Side-chain replacements in an antibody Fv designed against Thermotoga petrophila CsrA

The starting design was an antibody Fv modelled against the translational regulator CsrA, with its heavy chain (HC) on the target's strands and its light chain (LC) beside an adjoining loop. All structures and effects described here were computed, and none was confirmed by experiment.

Target sequence: MLVLTRRVGEKIVIGEDIVITVLKIEGNSVKIGIEAPRHVKILREELYEELKSENIKASEVSKDDLKGVLKNDKGYKGPGTSS

Starting design: VH: EVQLVESGGGLVKPGGSLRLSCAASGFTFSIHTMHWVRQTPEKRLEWVATINSIGNAKYFPDSVKGRFTISRDNAKNSLYLQMNSLRAEDTAVYYCAREQINEGYSGPAGMDVWGQGTTVTVSS VL: DIVMTQTPLSLSVTPGQPASISCKSSQRLLAYGNDIALNWYLQKPGQSPQLLIYYVSNRASGVPDRFSGSGSGTDFTLKISRVEAEDVGVYYCMQDWEDPLTFGGGTKVEIK

A model of the two together, with the target as the first chain:
Amino acid sequence: MLVLTRRVGEKIVIGEDIVITVLKIEGNSVKIGIEAPRHVKILREELYEELKSENIKASEVSKDDLKGVLKNDKGYKGPGTSS
Amino acid sequence: EVQLVESGGGLVKPGGSLRLSCAASGFTFSIHTMHWVRQTPEKRLEWVATINSIGNAKYFPDSVKGRFTISRDNAKNSLYLQMNSLRAEDTAVYYCAREQINEGYSGPAGMDVWGQGTTVTVSS
Amino acid sequence: DIVMTQTPLSLSVTPGQPASISCKSSQRLLAYGNDIALNWYLQKPGQSPQLLIYYVSNRASGVPDRFSGSGSGTDFTLKISRVEAEDVGVYYCMQDWEDPLTFGGGTKVEIK
Repeated sequence: MLVLTRRVGEKIVIGEDIVITVLKIEGNSVKIGIEAPRHVKILREELYEELKSENIKASEVSKDDLKGVLKNDKGYKGPGTSS
Repeated sequence: EVQLVESGGGLVKPGGSLRLSCAASGFTFSIHTMHWVRQTPEKRLEWVATINSIGNAKYFPDSVKGRFTISRDNAKNSLYLQMNSLRAEDTAVYYCAREQINEGYSGPAGMDVWGQGTTVTVSS
Repeated sequence: DIVMTQTPLSLSVTPGQPASISCKSSQRLLAYGNDIALNWYLQKPGQSPQLLIYYVSNRASGVPDRFSGSGSGTDFTLKISRVEAEDVGVYYCMQDWEDPLTFGGGTKVEIK
């Protein structure tokens, strides 16, 4: 496991096209921006586990794309591309 | 005051070259993905180029790939577009645009700041 | 390339009346979770484009709540509940799901 110490405004480069930026540190939380190509999947662990459970139930009908298991709450959900 | 200001537009003959500049102020330029978008005389908007915050990833549509180059100088808060082998269809108003940083979304969140544009005319 | 088709090409609206603009993509717009990268811009006369709506339904900073977006798959709609004189301009949708990034052809909104 690689462990790096970064201050606010400092970055980590992964490969040739992924960049992680420490945007802000607030008490028990950190805001992290992640820039990546569209084919690179970036998910909060909680959403990843929800999607993984839905794939196990693949015999069920279409994914619900409304406010269900796959929705992201607007505002604070985790990093987006280029943020 | 968040601001983007383009410059370097002008009249150029087909096959010529032109370098556009975009000066950024009022925000932390070095953390934003930046874009060039052009507006044709018919008022269609066309994406032209994208560069990530450190300049190591650059993206172009096929219509300009190999002819246009995007770059940035984060120490100078500046974005650049080098346009080579210009064609009549490259005639447009060229905007630089800042990609919004928005929490909780898995991808780009739109272009929240645009400059006033600079006019490029490619004509014999 | 994903083609974005807007209808109507122009609207002439009495002040205070609603307006609705359709944007259809040639392919389904997909995303991780519920985040569909479909955005709306307004270009007022003599101005640069400004972001109105991002990710289908989120209003950009300073955008009044009379603007709303909806849709999924290939069909997206921008609604203005009560058109005001300051809403005049050309409205563009944009997909940011797949390279190249593509805009709709625009819908011109005018006041009667």

Numbering is sequential along each chain; binder residues carry HC or LC, and unprefixed residues belong to CsrA. In CDR-H2, HC Ser53 hydrogen-bonded to Lys11 and Glu35, HC Ile54 lay against Lys11, Val13 and Val19, HC Asn56 bonded to the Glu16 backbone, and HC Ala57 rested on Asp17. In CDR-H1, the HC Ser30 backbone bonded to Lys11, HC Ile31 covered Leu23, and HC Thr33 bonded to Glu35. Salt bridges joined HC Glu103 to Lys31, and LC Asp96 and LC Asp99 to Arg38, while LC Tyr32 sat against Lys41 and Leu43. Each trial was made from, and compared with, the best design so far, called the baseline.

1. HC T33R/G107M was predicted to be neutral and was not kept. HC Arg33 still lay against Glu35 but lost the threonine's hydrogen bond and brought a positive charge close to Arg38. HC Met107 only grazed Ile34 and Ile42. The pose shifted, and new hydrogen bonds from the CDR-H3 backbone to Arg44 may have offset the repulsion.

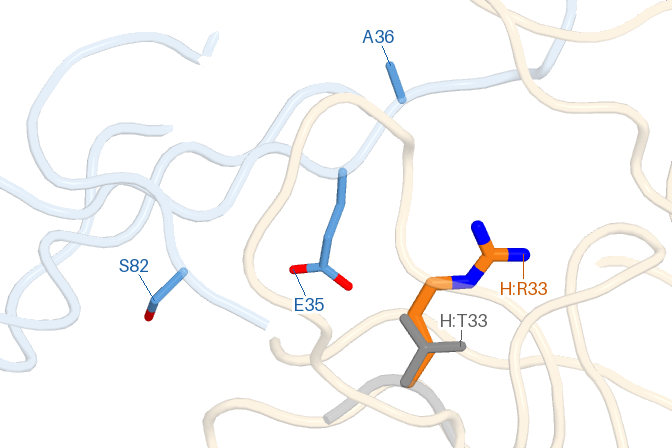
HC T33R with target Glu35, Ala36 and Ser82; in the close-ups, the old side chain is gray, the new one orange and target residues blue. Throughout, dashed lines are the polar contacts of just the one model drawn; the text follows the consensus of the predictions, so the two can differ.

2. HC Y105D with LC G33W/N58D was disfavored by the calculation and was dropped. Of the original residues, only LC Gly33 reached the target, brushing the helix residue Leu47. The variant could not be placed reliably, so its contacts offered no explanation.

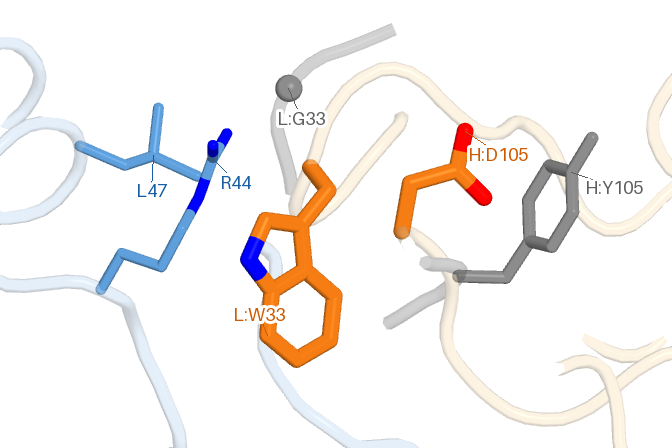
LC G33W and HC Y105D with target Arg44 and Leu47, the old binder overlaid on the new pose.

3. HC G104Y with LC D96W had no clear predicted effect, and the baseline stood. LC Trp96 exchanged the aspartate's salt bridge and backbone hydrogen bond to Arg38 for contact with Gly78 and Pro79, and LC Asp99 also lost its salt bridge. The HC Tyr104 backbone bonded to Arg44. The new contacts may have compensated for the lost charge pairing.

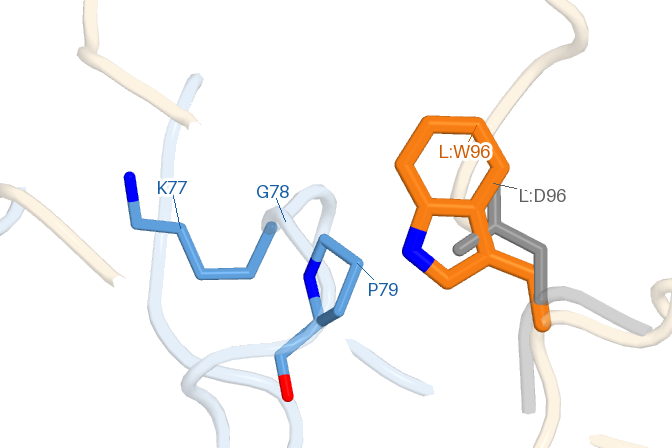
LC D96W with target Lys77, Gly78 and Pro79, the old binder overlaid on the new pose.

4. The predicted effect of HC S106T with LC G33L was neutral, and neither was retained. LC Leu33 reached Leu47 and the stretch from Gly68 to Lys71, well beyond the glycine's range. HC Thr106 hydrogen-bonded to Lys71, whereas the serine had skimmed Ile42 and Leu43. Contacts with Asp17 and Leu43 and a hydrogen bond to Arg38 were lost elsewhere, possibly cancelling the gains.

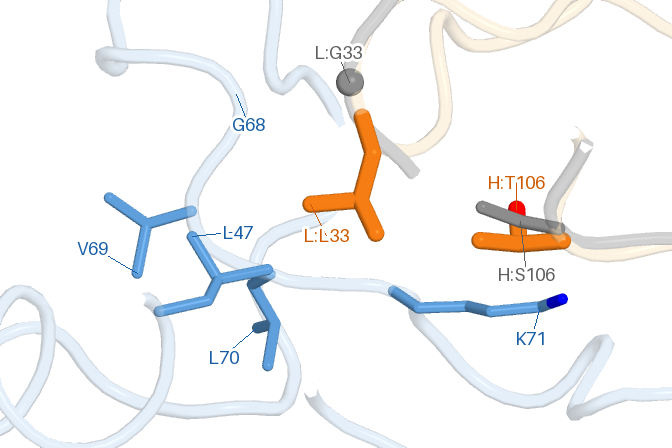
LC G33L and HC S106T with target Leu47 and Gly68 to Lys71, the old binder overlaid on the new pose.

5. HC I31N/G107S was predicted to be beneficial and became the baseline. HC Asn31 lay against Leu23 as the isoleucine had, and HC Ser107 made marginal contact with Tyr76 where the glycine had no steady partner. The pose shifted, but these small differences did not explain the gain or show which replacement produced it.

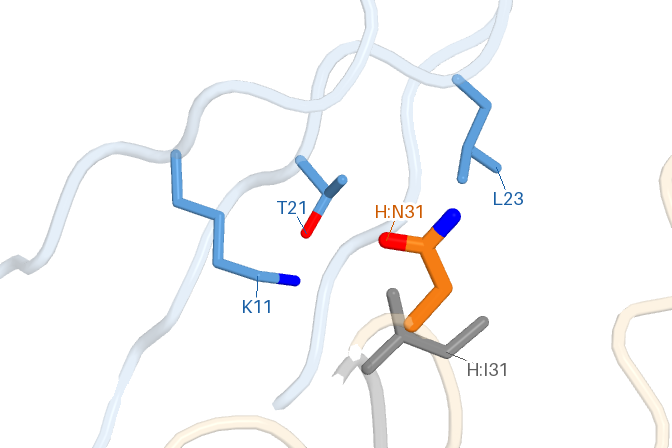
HC I31N with target Lys11, Thr21 and Leu23.

6. HC N31E with LC W97N was neutral in the calculation and was set aside. HC Glu31 kept the contact with Leu23, which thus accepted nonpolar, polar and charged neighbors. LC Asn97, like the tryptophan, scarcely reached Arg38. LC Tyr32 left Leu43 and hydrogen-bonded to the backbone of Val40 and Ile42.

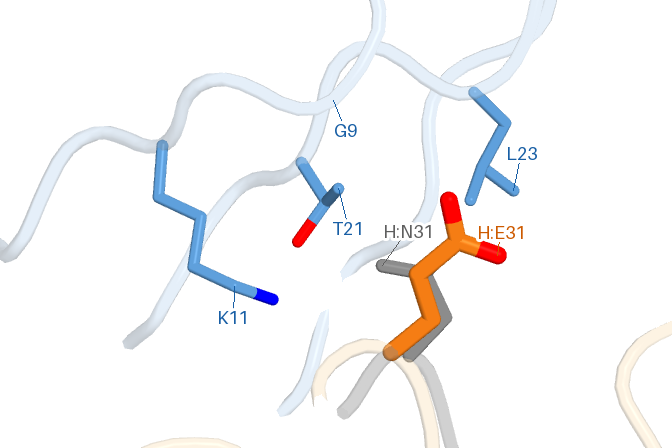
HC N31E with target Gly9, Lys11, Thr21 and Leu23.

7. HC Y59M with LC E98W gave a poorer predicted binder and was discarded. HC Met59 traded faint contacts with Asp17 and Pro37 for one with Asp73. LC Trp98 lay against Lys67 and Lys71, whereas the glutamate had been at the edge of Arg38. Contacts with Asp17 and Lys41 were lost as the pose moved, but no single change clearly accounted for the decline.

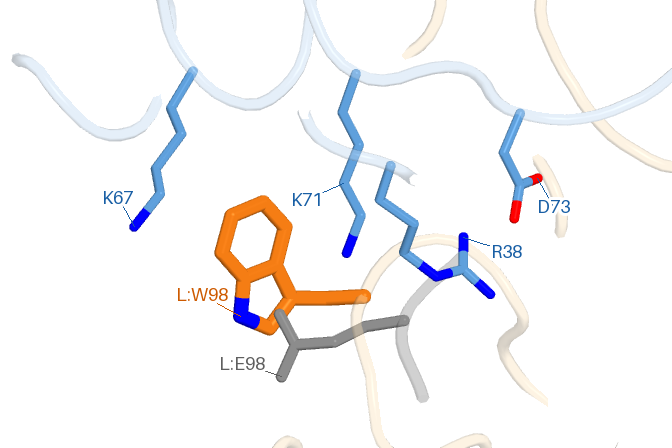
LC E98W with target Arg38, Lys67, Lys71 and Asp73.

8. HC Y59V/S107D with LC W97Y left the prediction about level, and the baseline was unchanged. All three positions had been peripheral. HC Val59 now met Lys77 and Gly78, HC Asp107 hydrogen-bonded with Lys74 and Tyr76, and LC Tyr97 touched Asn72 while its backbone bonded to Arg38. This fuller engagement of the target's C-terminal region came at the expense of contacts with Asp17 and Lys41.

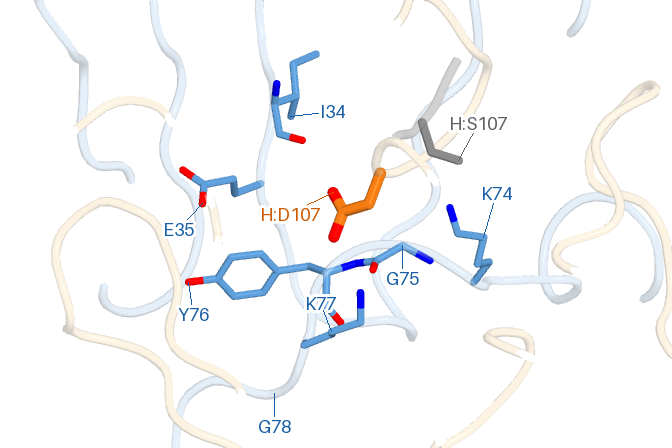
HC S107D with target Ile34, Glu35 and Lys74 to Gly78.

9. HC P108N with LC E98Y was neither favored nor disfavored by the calculation and was not carried forward. HC Asn108 supplied a hydrogen bond to Arg38 that the proline side chain could not make, and the LC Tyr98 backbone bonded to Asn72. Against this, HC Ala57 left Asp17, and LC Tyr32 left both Lys41 and Leu43.

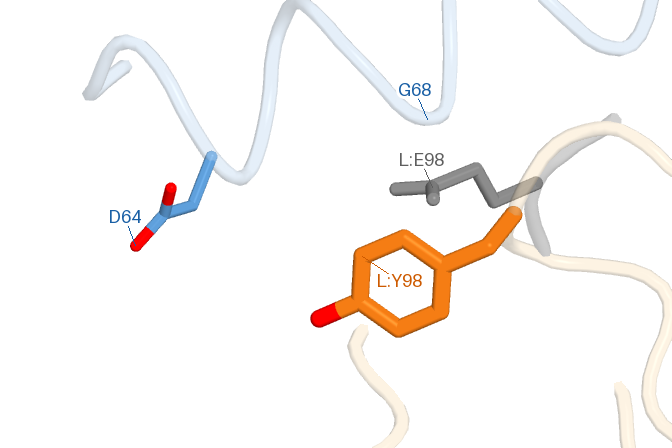
LC E98Y with target Asp64 and Gly68, the old binder overlaid on the new pose.

10. HC S53D with LC W97H was predicted to be strongly deleterious and was rejected. No dependable pose emerged. HC Ser53 had hydrogen-bonded to both Lys11 and Glu35, while LC Trp97 had hardly engaged the target. A hydroxyl can serve both of these oppositely charged partners, but a carboxylate would be expected to repel Glu35. HC S53D was therefore the likelier cause, although it was not tested alone.

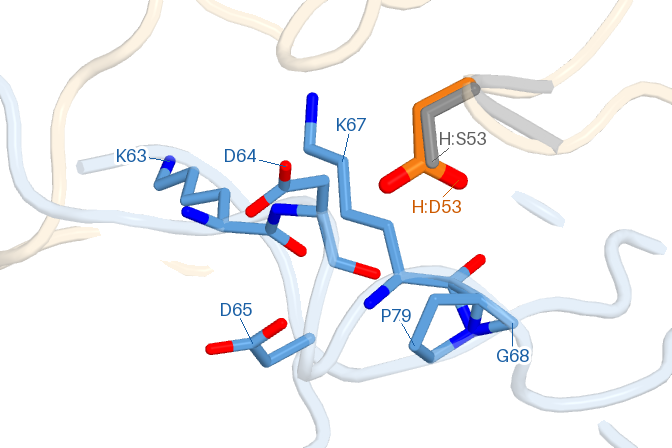
HC S53D with target Lys63, Asp64, Asp65 and Lys67, the old binder overlaid on the new pose.

11. HC N31I/S107G with LC W97M was a comparable predicted binder and was not adopted. HC Ile31 now only skirted Leu23, the HC Gly107 backbone bonded to Thr81, and the LC Met97 backbone bonded to Asn72. Both replacements from trial 5 were undone without evident cost, so the methionine may have compensated, or their benefit may have depended on the pose.

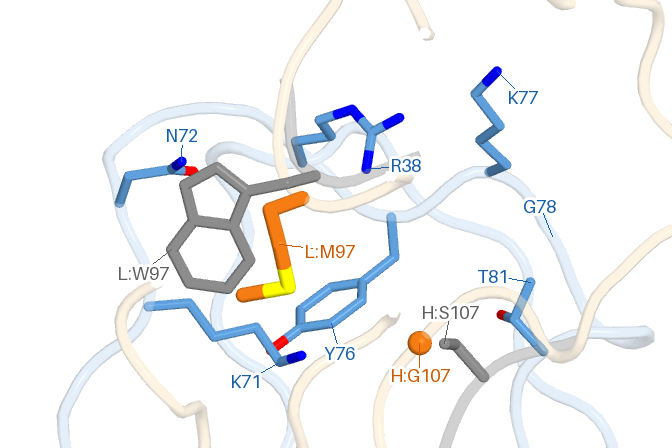
LC W97M and HC S107G with target Arg38, Asn72, Tyr76 and Thr81.

12. For HC T33R/S53Y with LC Y32I, the predicted effect was strongly negative, and the baseline stood. The complex could not be modelled with confidence. Both HC residues had hydrogen-bonded to Glu35, and LC Tyr32 had contacted Lys41, Leu43 and Leu51. Since HC T33R was tolerated in trial 1, a plausible cause was an aromatic ring crowding the site of HC Ser53, though the other replacements may have contributed.

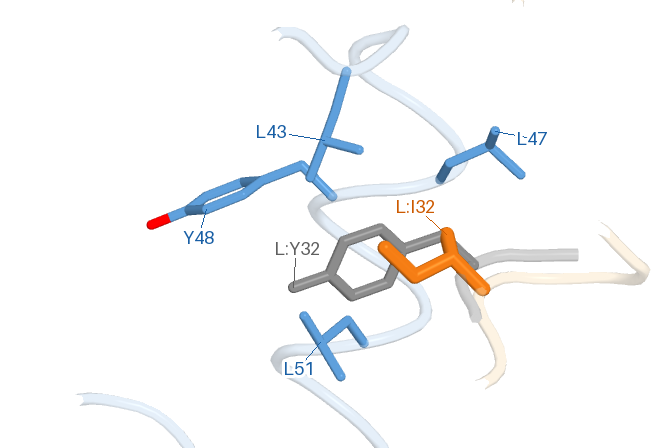
LC Y32I with target Leu43, Leu47, Tyr48 and Leu51, the old binder overlaid on the new pose.

13. HC H32Y/S106T was predicted to be neutral and was not kept. HC Tyr32 lost the histidine's slight contact with Glu35, and HC Thr106 bonded to the Gly80 backbone in place of the serine's link to Thr81. LC Arg28 gained a salt bridge to Glu60 while LC Tyr32 moved from Lys41 and Leu43 to Glu54, apparently an even exchange.

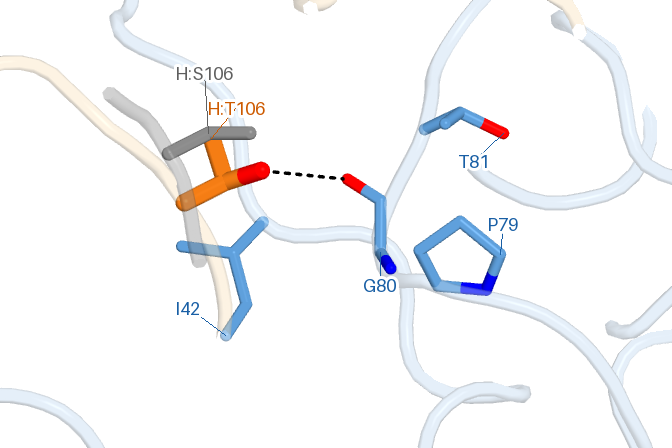
HC S106T with target Ile42, Pro79, Gly80 and Thr81.

14. HC N56Y/S106T with LC L30S was probably a poorer predicted binder and was dropped. HC Tyr56 rested against Glu16 without the hydrogen bond that the asparagine's amide had made to its backbone. HC Thr106 met Ile42 and Leu43, and neither residue at LC position 30 held a steady contact. The missing bond may have mattered, but contacts with Leu23 and Lys41 were lost too.

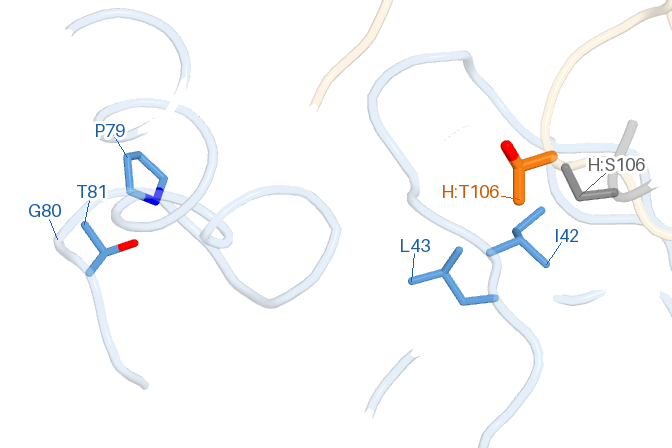
HC S106T with target Ile42, Leu43 and Pro79 to Thr81.

15. The predicted effect of LC A37Q/D99W was probably negative, and the baseline was retained. LC Trp99 lay against Arg38 but could not reproduce the aspartate's salt bridge. LC Gln37 brushed Tyr76 to Gly78, where the alanine had no steady contact. Loss of the charge pair was a possible cause, although the same bridge had been lost without net cost in trial 3.

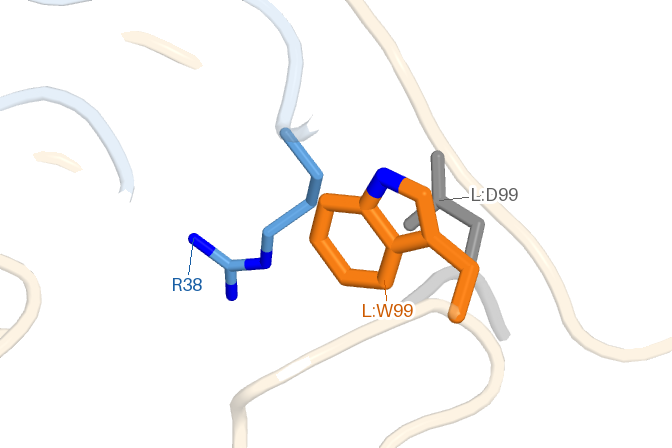
LC D99W with target Arg38.

16. HC Y105H/S107G made little difference to the prediction and was set aside. Faint contacts with Thr81 and Tyr76 disappeared, and neither new residue found a stable partner. The LC gained contacts with Val69 and Leu70 as LC Tyr32 left Lys41 and Leu43. As in trial 11, the hydroxyl of HC Ser107 appeared dispensable.

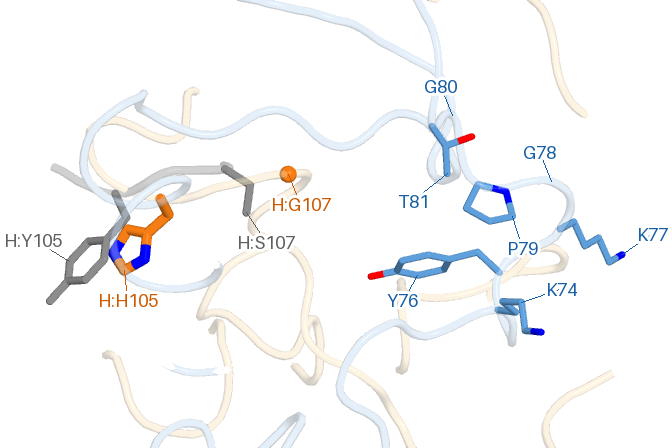
HC Y105H/S107G with target Lys74 and Tyr76 to Thr81.

17. HC S106T with LC W97L was favored by the calculation and became the baseline. HC Thr106 gave up the serine's backbone bond to Thr81 and lightly touched Ile42 and Leu43, while LC Leu97 stayed at the fringe of Arg38. These sparse contacts did not explain the gain. HC S106T had brought no improvement in three other combinations, which hinted at a role for the leucine or the pairing, but neither was isolated.

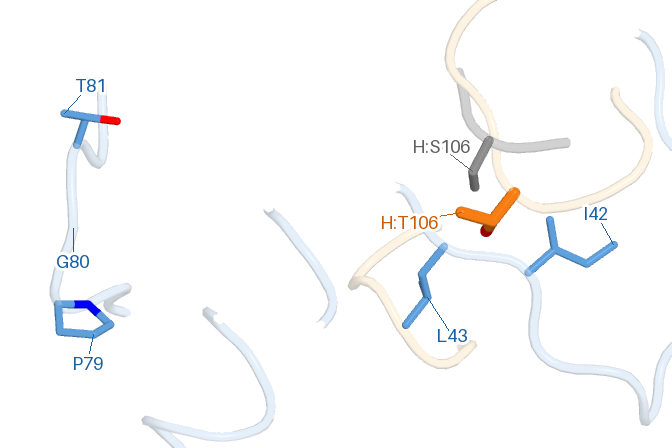
HC S106T with target Ile42, Leu43, Pro79, Gly80 and Thr81.

18. HC N102V/Y105H was predicted to be deleterious and was discarded. Neither position held a steady contact before or after, so the cause was unclear. The intervening HC Glu103 and HC Gly104 gained contacts at the target's C-terminus, suggesting an indirect effect on the placement of CDR-H3. HC Y105H had been tolerated in a different background in trial 16.

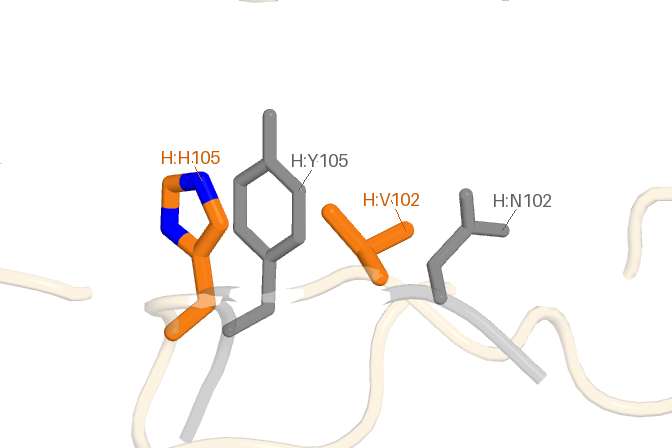
HC N102V/Y105H, with no target residue near enough to be drawn.

19. HC P108G with LC Y32L/L97Q had a slightly positive predicted effect and became the baseline. LC Leu32 relinquished the tyrosine's contacts with Val40 and Lys41 and settled against Leu43 and Leu47, a good nonpolar match. HC Gly108 lost the proline's faint contact with Arg38, and LC Gln97 remained peripheral. HC Tyr105 now lay against Arg44 and Leu47, perhaps because glycine loosened CDR-H3, while LC Leu30 reached Gly68 and LC Leu101 left Arg38. The three contributions could not be separated.

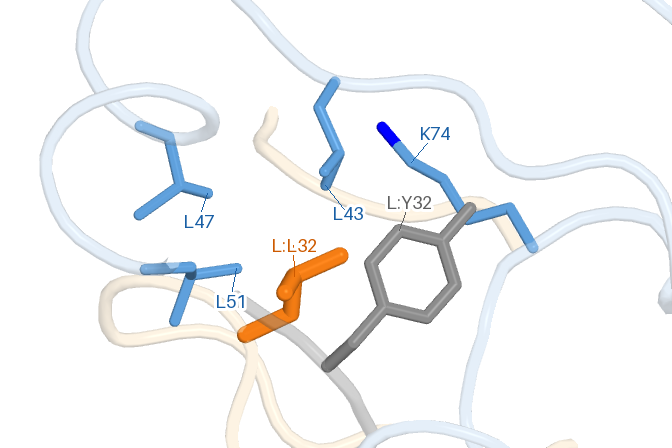
LC Y32L with target Leu43, Leu47, Leu51 and Lys74, the old binder overlaid on the new pose.

The best design overall was that of trial 19, which differed from the start by HC I31N/S106T/G107S/P108G and LC Y32L/W97Q. It was a far better predicted binder than the starting design, and its interface was modelled with moderate confidence.

Final design: VH: EVQLVESGGGLVKPGGSLRLSCAASGFTFSNHTMHWVRQTPEKRLEWVATINSIGNAKYFPDSVKGRFTISRDNAKNSLYLQMNSLRAEDTAVYYCAREQINEGYTSGAGMDVWGQGTTVTVSS VL: DIVMTQTPLSLSVTPGQPASISCKSSQRLLALGNDIALNWYLQKPGQSPQLLIYYVSNRASGVPDRFSGSGSGTDFTLKISRVEAEDVGVYYCMQDQEDPLTFGGGTKVEIK

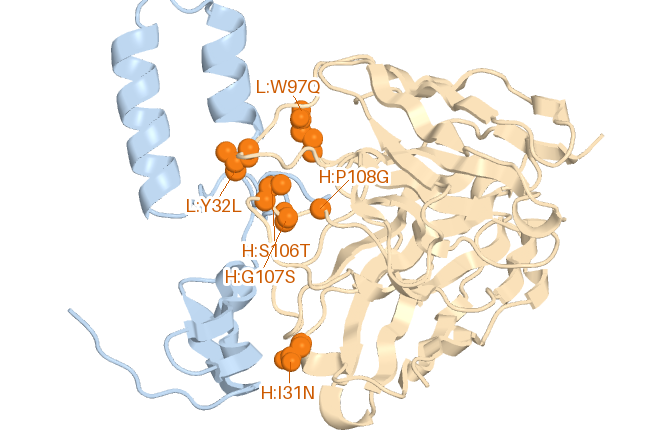
The whole final complex, with the target pale blue, the binder pale orange and the side chains that differ from the start as orange spheres.

On the strands of CsrA, the predictions favored compact hydrogen-bonding residues beside nonpolar ones. A small hydroxyl at HC Ser53, bridging Lys11 and Glu35, appeared most important, since both variants that placed an acid or an aromatic ring there fared far worse. HC Thr33 also bonded to Glu35, HC Asn31 and the HC Ser30 backbone to Lys11, and HC Asn56 to the Glu16 backbone. HC Ile54 covered Val13 and Val19, and HC Ile101 joined HC Asn31 on Leu23, although neither isoleucine was varied.

Beyond the strands, the favored design paired Arg38 with two acids, LC Asp96 and LC Asp99, though one variant lost both bridges without net cost. It covered Leu43, Arg44 and Leu47 with the aliphatic LC Leu32 and the aromatic HC Tyr105, and bonded to Arg44 through the HC Gly104 backbone.

The predictions argued against negative charge or bulk at HC position 53 and, less firmly, against tyrosine at HC position 56 and tryptophan at LC positions 33, 98 and 99, all of which were tested only alongside other replacements. They also gave little reason to pursue the target's C-terminal tail, where added contacts repeatedly brought no gain in predicted binding.